# Side-chain edits in a minibinder against a histone deacetylase domain-containing protein

The site on this target, a histone deacetylase domain-containing protein from Pseudomonadota, posed a mixed chemical problem. Its helices, strands and loops presented nonpolar side chains beside charged and polar groups, so a binder had to cover oily surface while compensating the groups it screened from water.

The target sequence was: MGFCIFNNVAVGATFLMEKYKMNKVAIIDFDVHHGNGTQDIFYNEKKVLYISSHQFPFYPGTGSEDETGKYNNILNIPLKAGTNSREFFASYNKVYDKLNEFKPEFILLSAGFDAHKNDPLANINLESKDYYTLTKEIIKIAKQVSGNKIVSILEGGYNLAAIQESAKYHVEALLEA

The 63-residue starting binder was: NKFLHFAIDLDGEAWLGLVLELSDIDPSDYDDVRVGETMDGEPLVLVRISTKQQIDDALRAVQ

Backbone model:
């Protein structure tokens, strides 16, 4: 069977629309930074729902809630410095509601583990196991709305030794899907 | 940079994409192995997995 390798989620979403003729693709970006490049690419694309949770204000300076896209297809979840696991997961109810409304045929994860409490630059306080919980919650929705079509992409620029425990929890949850 | 890419293919099989040389892994540790390259021309090894041990093996290989 065919297998496609994506360098990043923007390439992946474009490929799914062009090659597989998908009409509804969701991107969930849980890197601690707003994915302004990915948002810009799909700002006017009704077939793509872009969701980002990120520390705000923080680099790169975008990602306020009022950035909603031409078709209301952008959902930004700004997180205040100091946000803990409970507050983070409470904020994700909006994500689950939007996914249930949009009913994506495929879900792409832009994976980053720099919202961890030990990250030297950010101020979000997730634990490594929270990435297991987050992933399981997203999979629950994927099973309901997209036939469990999910791909996670860990984009470059991470010290894998530093994020290894979080990445392991994330992949374990995906394997159990 | 070596990095991890997780995918479930259209048949429901789980794969990890590892940006490394085939010689950096033991193919017998995985359920299947394919070779390729990234869009930037970097060596890419795809491993099919079904166990938590295989996740550990892959994460170790990309460090």
């Amino acid at each position: 069977m065919g297998f496609c390798i994506f360098n990043n989620v923007a390439v992946g979403a474009t490929f799914l629309m062009e090659k597989y003729k998908m009409n509804k693709v969701a991107i969930i970006d849980f890197d601690v930074h707003h994915g302004n490049g990915t948002q810009d690419i799909f700002y006017n694309e009704k077939k793509v729902l872009y969701i980002s949770s990120h520390q705000f204000p923080f680099y790169p300076g975008t990602g306020s809630e009022d950035e909603t896209g031409k078709y209301n297809n952008i959902l930004n979840i700004p997180l205040k410095a100091g946000t803990n696991s409970r507050e983070f997961f409470a904020s994700y109810n909006k994500v689950y509601d939007k996914l249930n409304e949009f009913k994506p045929e495929f879900i792409l994860l832009s994976a980053g583990f720099d919202a961890h409490k030990n990250d030297p630059l950010a101020n979000i306080n997730l634990e490594s196991k929270d990435y297991y919980t987050l992933t399981k919650e997203i999979i629950k929705i994927a099973k309901q709305v997209s036939g469990n079509k999910i791909v996670s992409i860990l984009e470059g620029g991470y010290n894998l030794a530093a994020i290894q425990e979080s990445a392991k929890y994330h992949v374990e949850a995906l394997l159990e899907a | 940079n070596k990095f991890l890419h997780f995918a479930i293919d259209l048949d429901g099989e789980a794969w990890l994409g590892l940006v490394l040389e085939l010689s950096d892994i033991d193919p017998s540790d995985y359920d299947d192995v394919r070779v390729g390259e990234t869009m930037d021309g970097e060596p890419l090894v795809l491993v099919r997995i079904s166990t938590k041990q295989q996740i550990d093996d892959a994460l170790r290989a990309v460090q």

All structures and changes in binding came from computation, not measurement. Each variant was compared with the parent sequence, the best design up to that point, and edits were carried forward only where stated.

## Lys52Leu

Following Lys52Leu, the target was predicted to be bound less well than by the parent sequence. Lys52, in the binder's helix, had rested against target Glu172, whereas the leucine variant could not be placed reliably. Losing a positive charge beside an acidic residue may have been responsible.

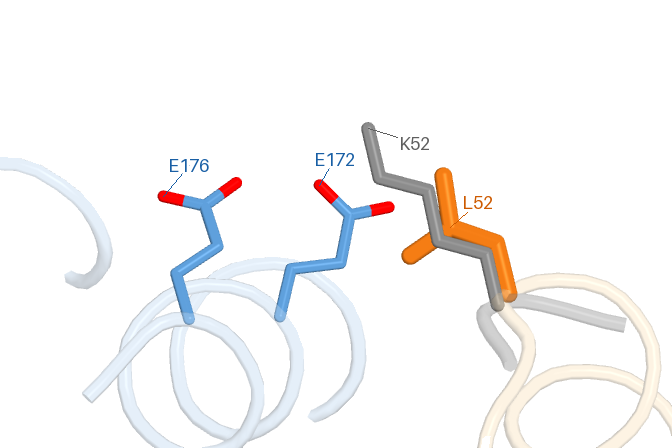
Lys52Leu is shown with target Glu172 and Glu176, with the old side chain gray, the new one orange and target residues blue. These views use one predicted model apiece and draw its polar contacts as dashes; the description keeps to bonds found in a majority of the models.

## Met39Gln

The edit Met39Gln left predicted binding about the same. The binder's loop methionine had leaned on target Val11, while glutamine only grazed target Ile5, Asn7 and Val11, suggesting that the nonpolar contact contributed little.

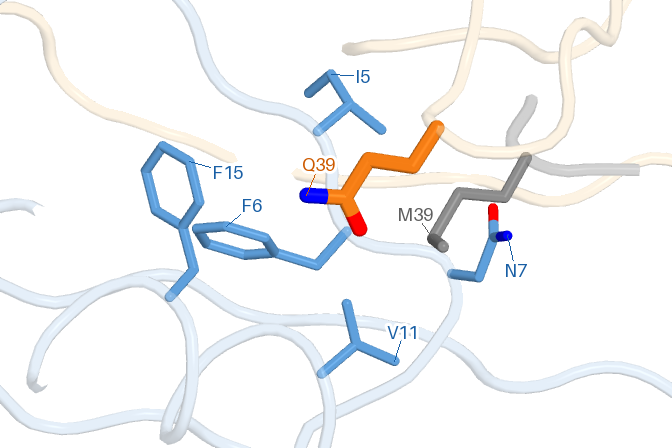
Met39Gln is shown with target Ile5, Phe6, Asn7, Val11 and Phe15.

## Met39Ser

Once Met39Ser was introduced, the modelled binder was neither appreciably tighter nor weaker. Serine exchanged the packing against target Val11 for a hydrogen bond to target Asn7. This loop position apparently accepted either chemistry.

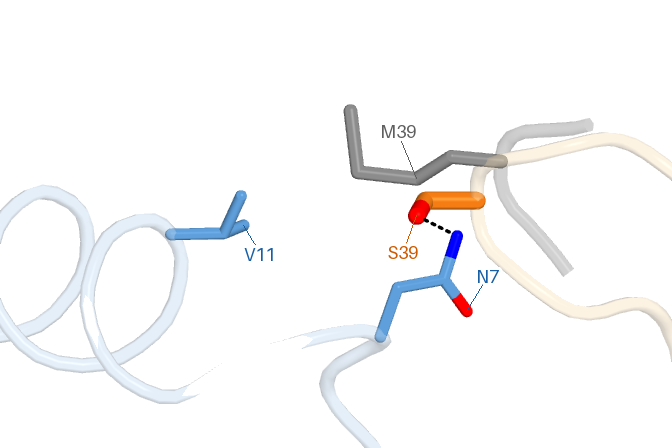
Met39Ser is shown with target Asn7 and Val11.

## Ile8Val

Ile8Val was predicted to do little to binding. In the binder's first strand, isoleucine had only skimmed target Ile150 and Leu174. The smaller valine was similarly peripheral to these residues and to target Asn148.

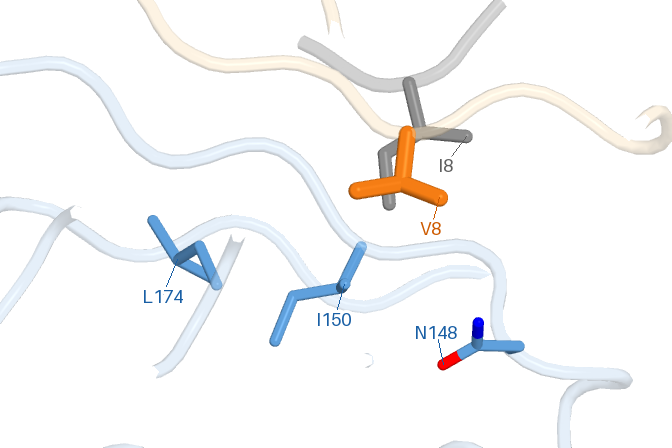
Ile8Val is shown with target Asn148, Ile150 and Leu174.

## Ser23Glu

With Ser23Glu, engagement of the target was expected to be preserved. Neither residue at this binder loop position made a lasting target contact, so the added charge probably stayed in water. Binder Val62 lost its contact with target Leu160 at no evident cost.

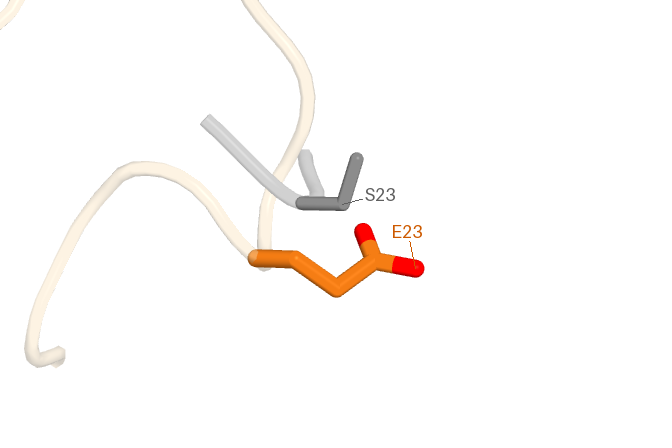
Ser23Glu is shown with no target residue near enough to draw.

## Phe6Asn

Following Phe6Asn, predicted binding was far worse than for the parent sequence. In the binder's first strand, Phe6 had formed a backbone hydrogen bond with target Ser152 and nestled against target Val171, Leu174 and Leu175. The variant had no dependable bound arrangement. In the starting pose, the ring probably served as a hydrophobic anchor that a small polar amide could not replace.

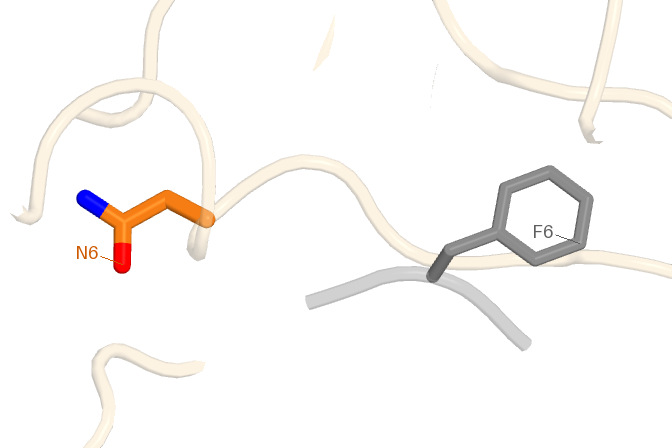
Phe6Asn is shown with the old binder overlaid on the new pose and no target residue near enough to draw.

## Ile8Leu

The edit Ile8Leu produced essentially no change in computed binding. Leucine did not sustain even the isoleucine's light contact with target Ile150 and Leu174. Elsewhere, binder Leu16 came to rest on target Val171, without a net benefit.

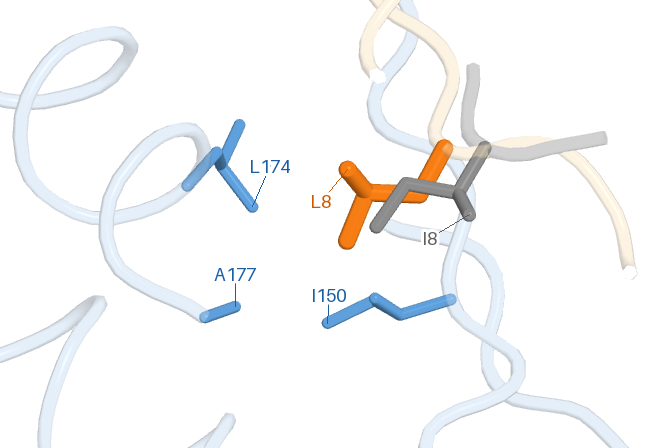
Ile8Leu is shown with target Ile150, Leu174 and Ala177.

## Asp9Leu

Once Asp9Leu was introduced, the binder was predicted to bind far more tightly, and this variant became the parent sequence. Aspartate, in the binder's first strand, had lain against target Phe3. Leucine instead packed against target Ile150 and Ala177 and formed a backbone hydrogen bond with that isoleucine.

The pose also shifted. The backbone hydrogen bond with target Leu154 passed from binder Leu4 to binder His5, which left target Ile5 and Ile153 for target Asn7. Binder Phe6 now met target Ile153. Leucine is much easier to bury than a carboxylate, so it plausibly let the strand settle into a better alignment, and the gain may have reflected this whole rearrangement.

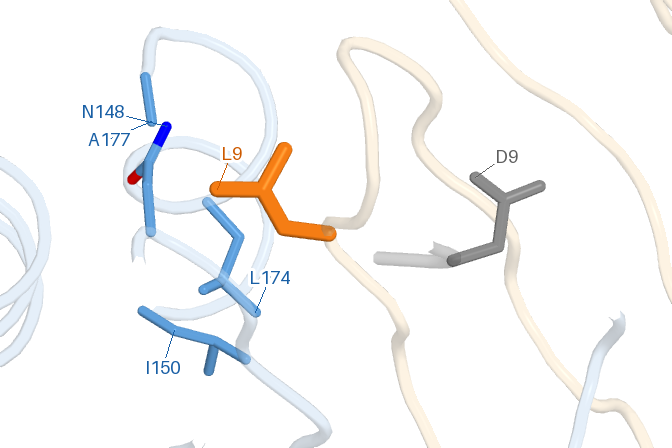
Asp9Leu is shown with target Asn148, Ile150, Leu174 and Ala177, with the old binder overlaid on the new pose.

## Leu9Ile

Leu9Ile was predicted to have little effect on binding. Isoleucine kept the backbone hydrogen bond with target Ile150, while its side chain met target Leu174 in place of Ile150 and Ala177. Either aliphatic shape seemed to suit this nonpolar patch.

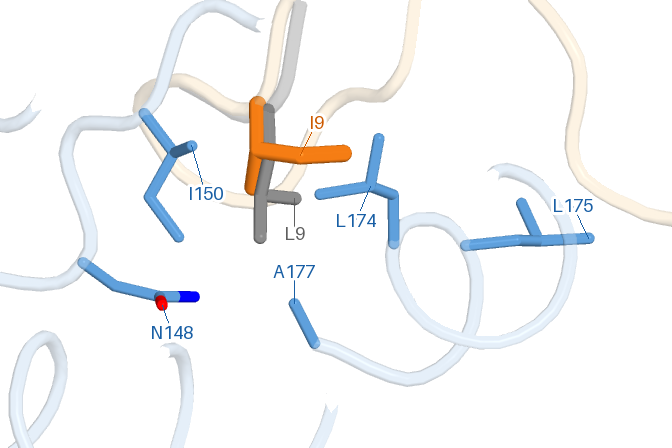
Leu9Ile is shown with target Asn148, Ile150, Leu174, Leu175 and Ala177.

## Phe6Gln

With Phe6Gln, engagement was expected to hold steady. Glutamine retained the ring's contact with target Ile153, reached target Ile5 and hydrogen-bonded to the backbone of target Cys4 and Phe6. Binder Ala14, Arg34 and Met39 gained contacts with target Leu175, Phe3 and Asn7, respectively, while binder His5 lost its packing against target Asn7.

The contrast with Phe6Asn probably reflected the shifted pose, which put backbone partners within reach of an amide, although glutamine's extra length may also have mattered.

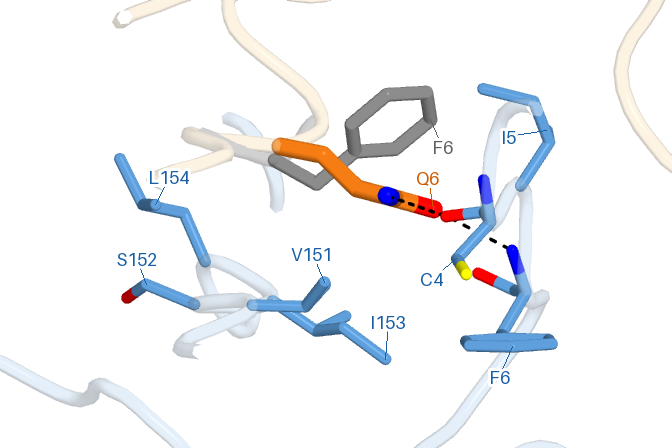
Phe6Gln is shown with target residues including Cys4, Ile5, Phe6 and Ile153.

## Leu16Ser

Following Leu16Ser, the target was predicted to be bound far less well. Leu16, in the binder's second strand, had covered target Val171, and the serine variant's placement was uncertain. A small hydroxyl side chain probably removed hydrophobic support from the interface, the binder's own fold, or both.

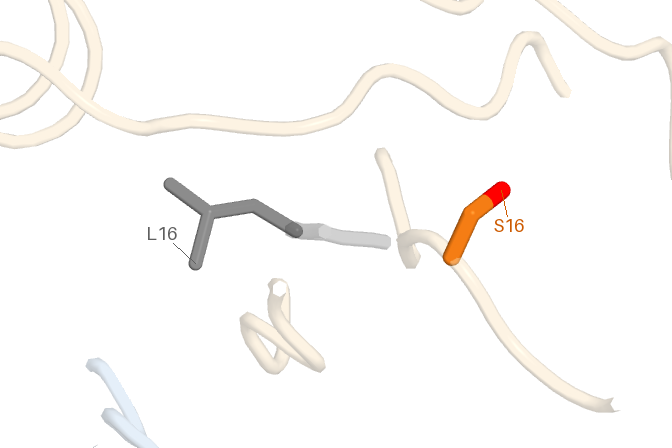
Leu16Ser is shown with the old binder overlaid on the new pose and no target residue near enough to draw.

## Arg60Trp

The edit Arg60Trp left modelled binding much as it was. Arginine, in the binder's helix, had only brushed target Gln164, and tryptophan found no stable partner. The position apparently lay too far out for a large ring to help.

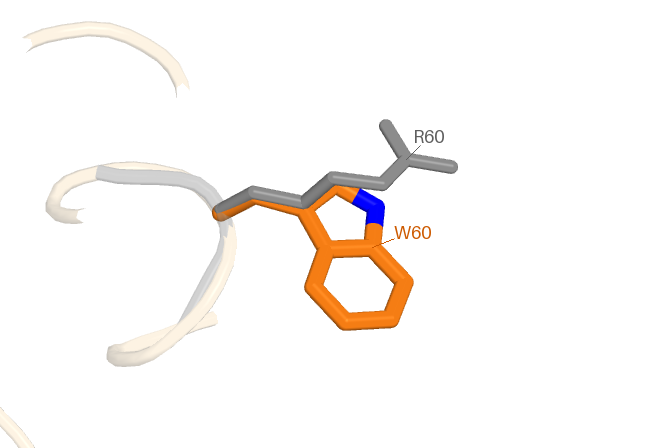
Arg60Trp is shown with no target residue near enough to draw.

## Leu59Asn

Once Leu59Asn was introduced, predicted binding became far weaker. The binder's helical leucine had packed against target Gln164 and Lys168, with a backbone hydrogen bond to the former. No trustworthy pose emerged for the variant. Asparagine probably covered the nonpolar stems of those side chains poorly, and it is also less favorable in a helix.

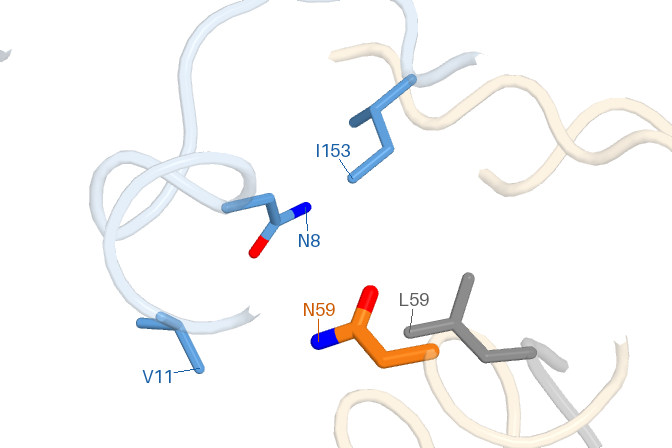
Leu59Asn is shown with target Asn8, Val11 and Ile153, with the old binder overlaid on the new pose.

## Ala14Val

Ala14Val was predicted to enhance binding and joined Asp9Leu in the parent sequence. Alanine, in the binder's second strand, had scarcely reached target Leu175, whereas valine packed against it. Binder Leu9 also gained contact with target Leu174, and binder Ile55 with target Lys168.

Valine suits strands and probably filled a small nonpolar gap. The added packing appeared to outweigh the loss of a salt bridge between binder Lys52 and target Glu176.

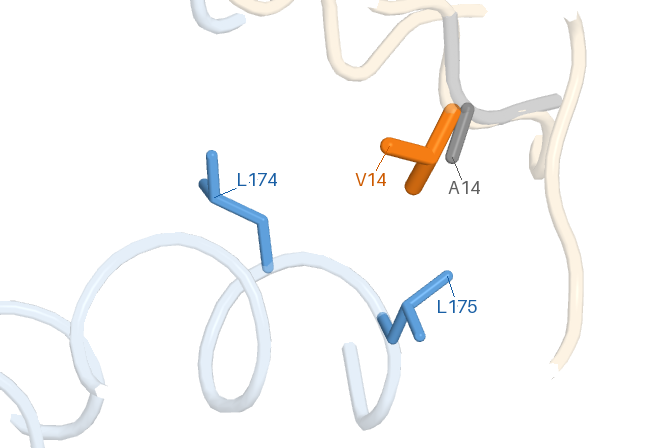
Ala14Val is shown with target Leu174 and Leu175.

## Glu37Tyr

With Glu37Tyr, engagement was expected to be maintained. This position in the binder's third strand traded a glancing contact with target Phe3 for one with target Cys4, so the ring probably buried little surface.

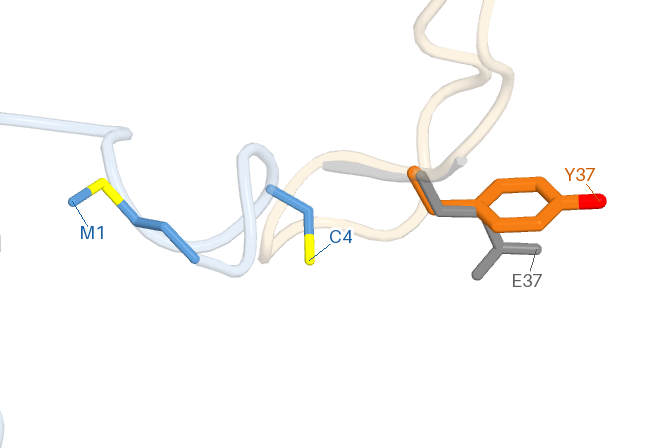
Glu37Tyr is shown with target Met1 and Cys4.

## Phe6Gln with binder Val14 present

Following Phe6Gln in the updated parent sequence, predicted binding was again about equal. The ring had contacted target Phe6 and Ile153. Glutamine kept the latter contact and hydrogen-bonded to the backbone of target Cys4 and Phe6, apparently an even exchange. Binder Trp15, Met39 and Leu44 gained contacts with target Phe3, Asn7 and Ile5, respectively, while binder Ile8 parted from target Phe6.

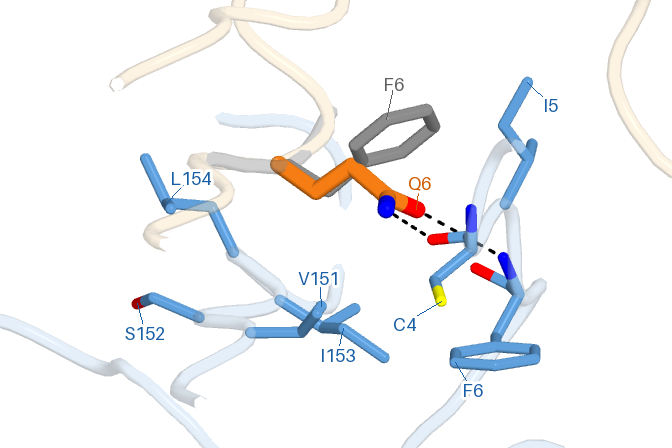
Phe6Gln is shown with target residues including Cys4, Phe6, Ser152 and Ile153.

## Leu46Met

The edit Leu46Met made little difference to computed binding. From the binder's fourth strand, both side chains lay against target Phe3, consistent with their similar size and nonpolar character.

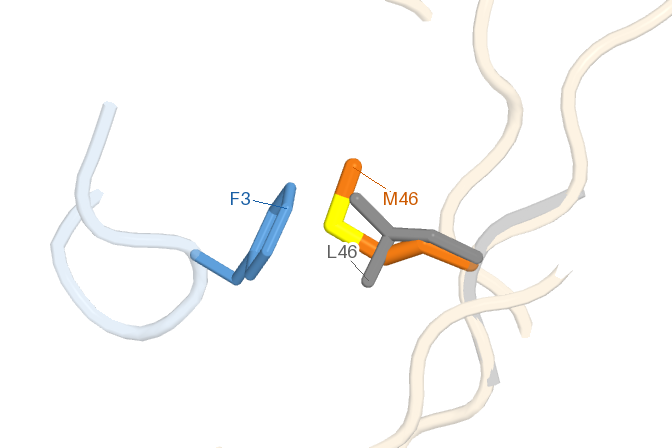
Leu46Met is shown with target Phe3.

## Asp9Leu/Ala14Val

The best design overall carried Asp9Leu/Ala14Val. Its interface was modelled with confidence, and its predicted binding was far better than that of the starting binder.

Its sequence was: NKFLHFAILLDGEVWLGLVLELSDIDPSDYDDVRVGETMDGEPLVLVRISTKQQIDDALRAVQ

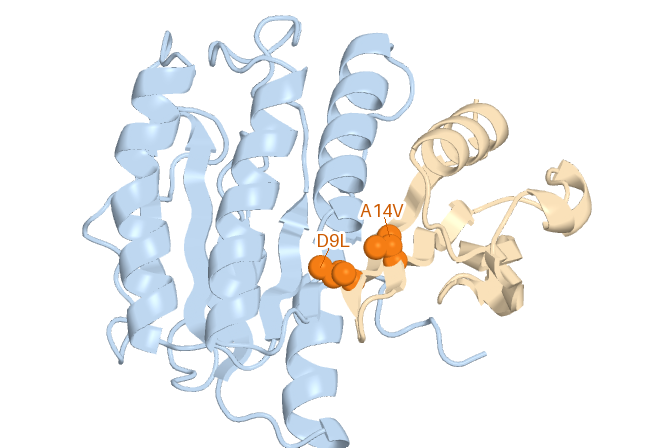
The whole Asp9Leu/Ala14Val complex is shown with the target pale blue, the binder pale orange and the edited side chains as orange spheres.

## What the predictions favored

The predictions favored a strand paired through the backbones of binder His5, Ala7 and Leu9 with target Leu154, Ser152 and Ile150, flanked by aliphatic packing. The preferred binder residues were leucine or isoleucine at position 9 near target Ile150 and Leu174, valine at 14 against target Leu175, and leucine at 16 against target Val171. In the binder's helix, they were leucine at 59 against target Lys168 and lysine at 52 beside target Glu172. Packing by binder Ile55, a salt bridge from binder Asp56 to target Lys168 and a hydrogen bond from binder Gln63 to target Gln164 were also modelled, but these positions were not varied.

The choices to avoid in the binder were aspartate at 9, small polar residues at 16 or 59, and leucine at 52. Binder position 6 accepted phenylalanine or glutamine in the shifted pose, although asparagine was strongly disfavored in the starting design. The edits tried at binder positions 8, 23, 37, 39, 46 and 60 were tolerated but offered no predicted gain.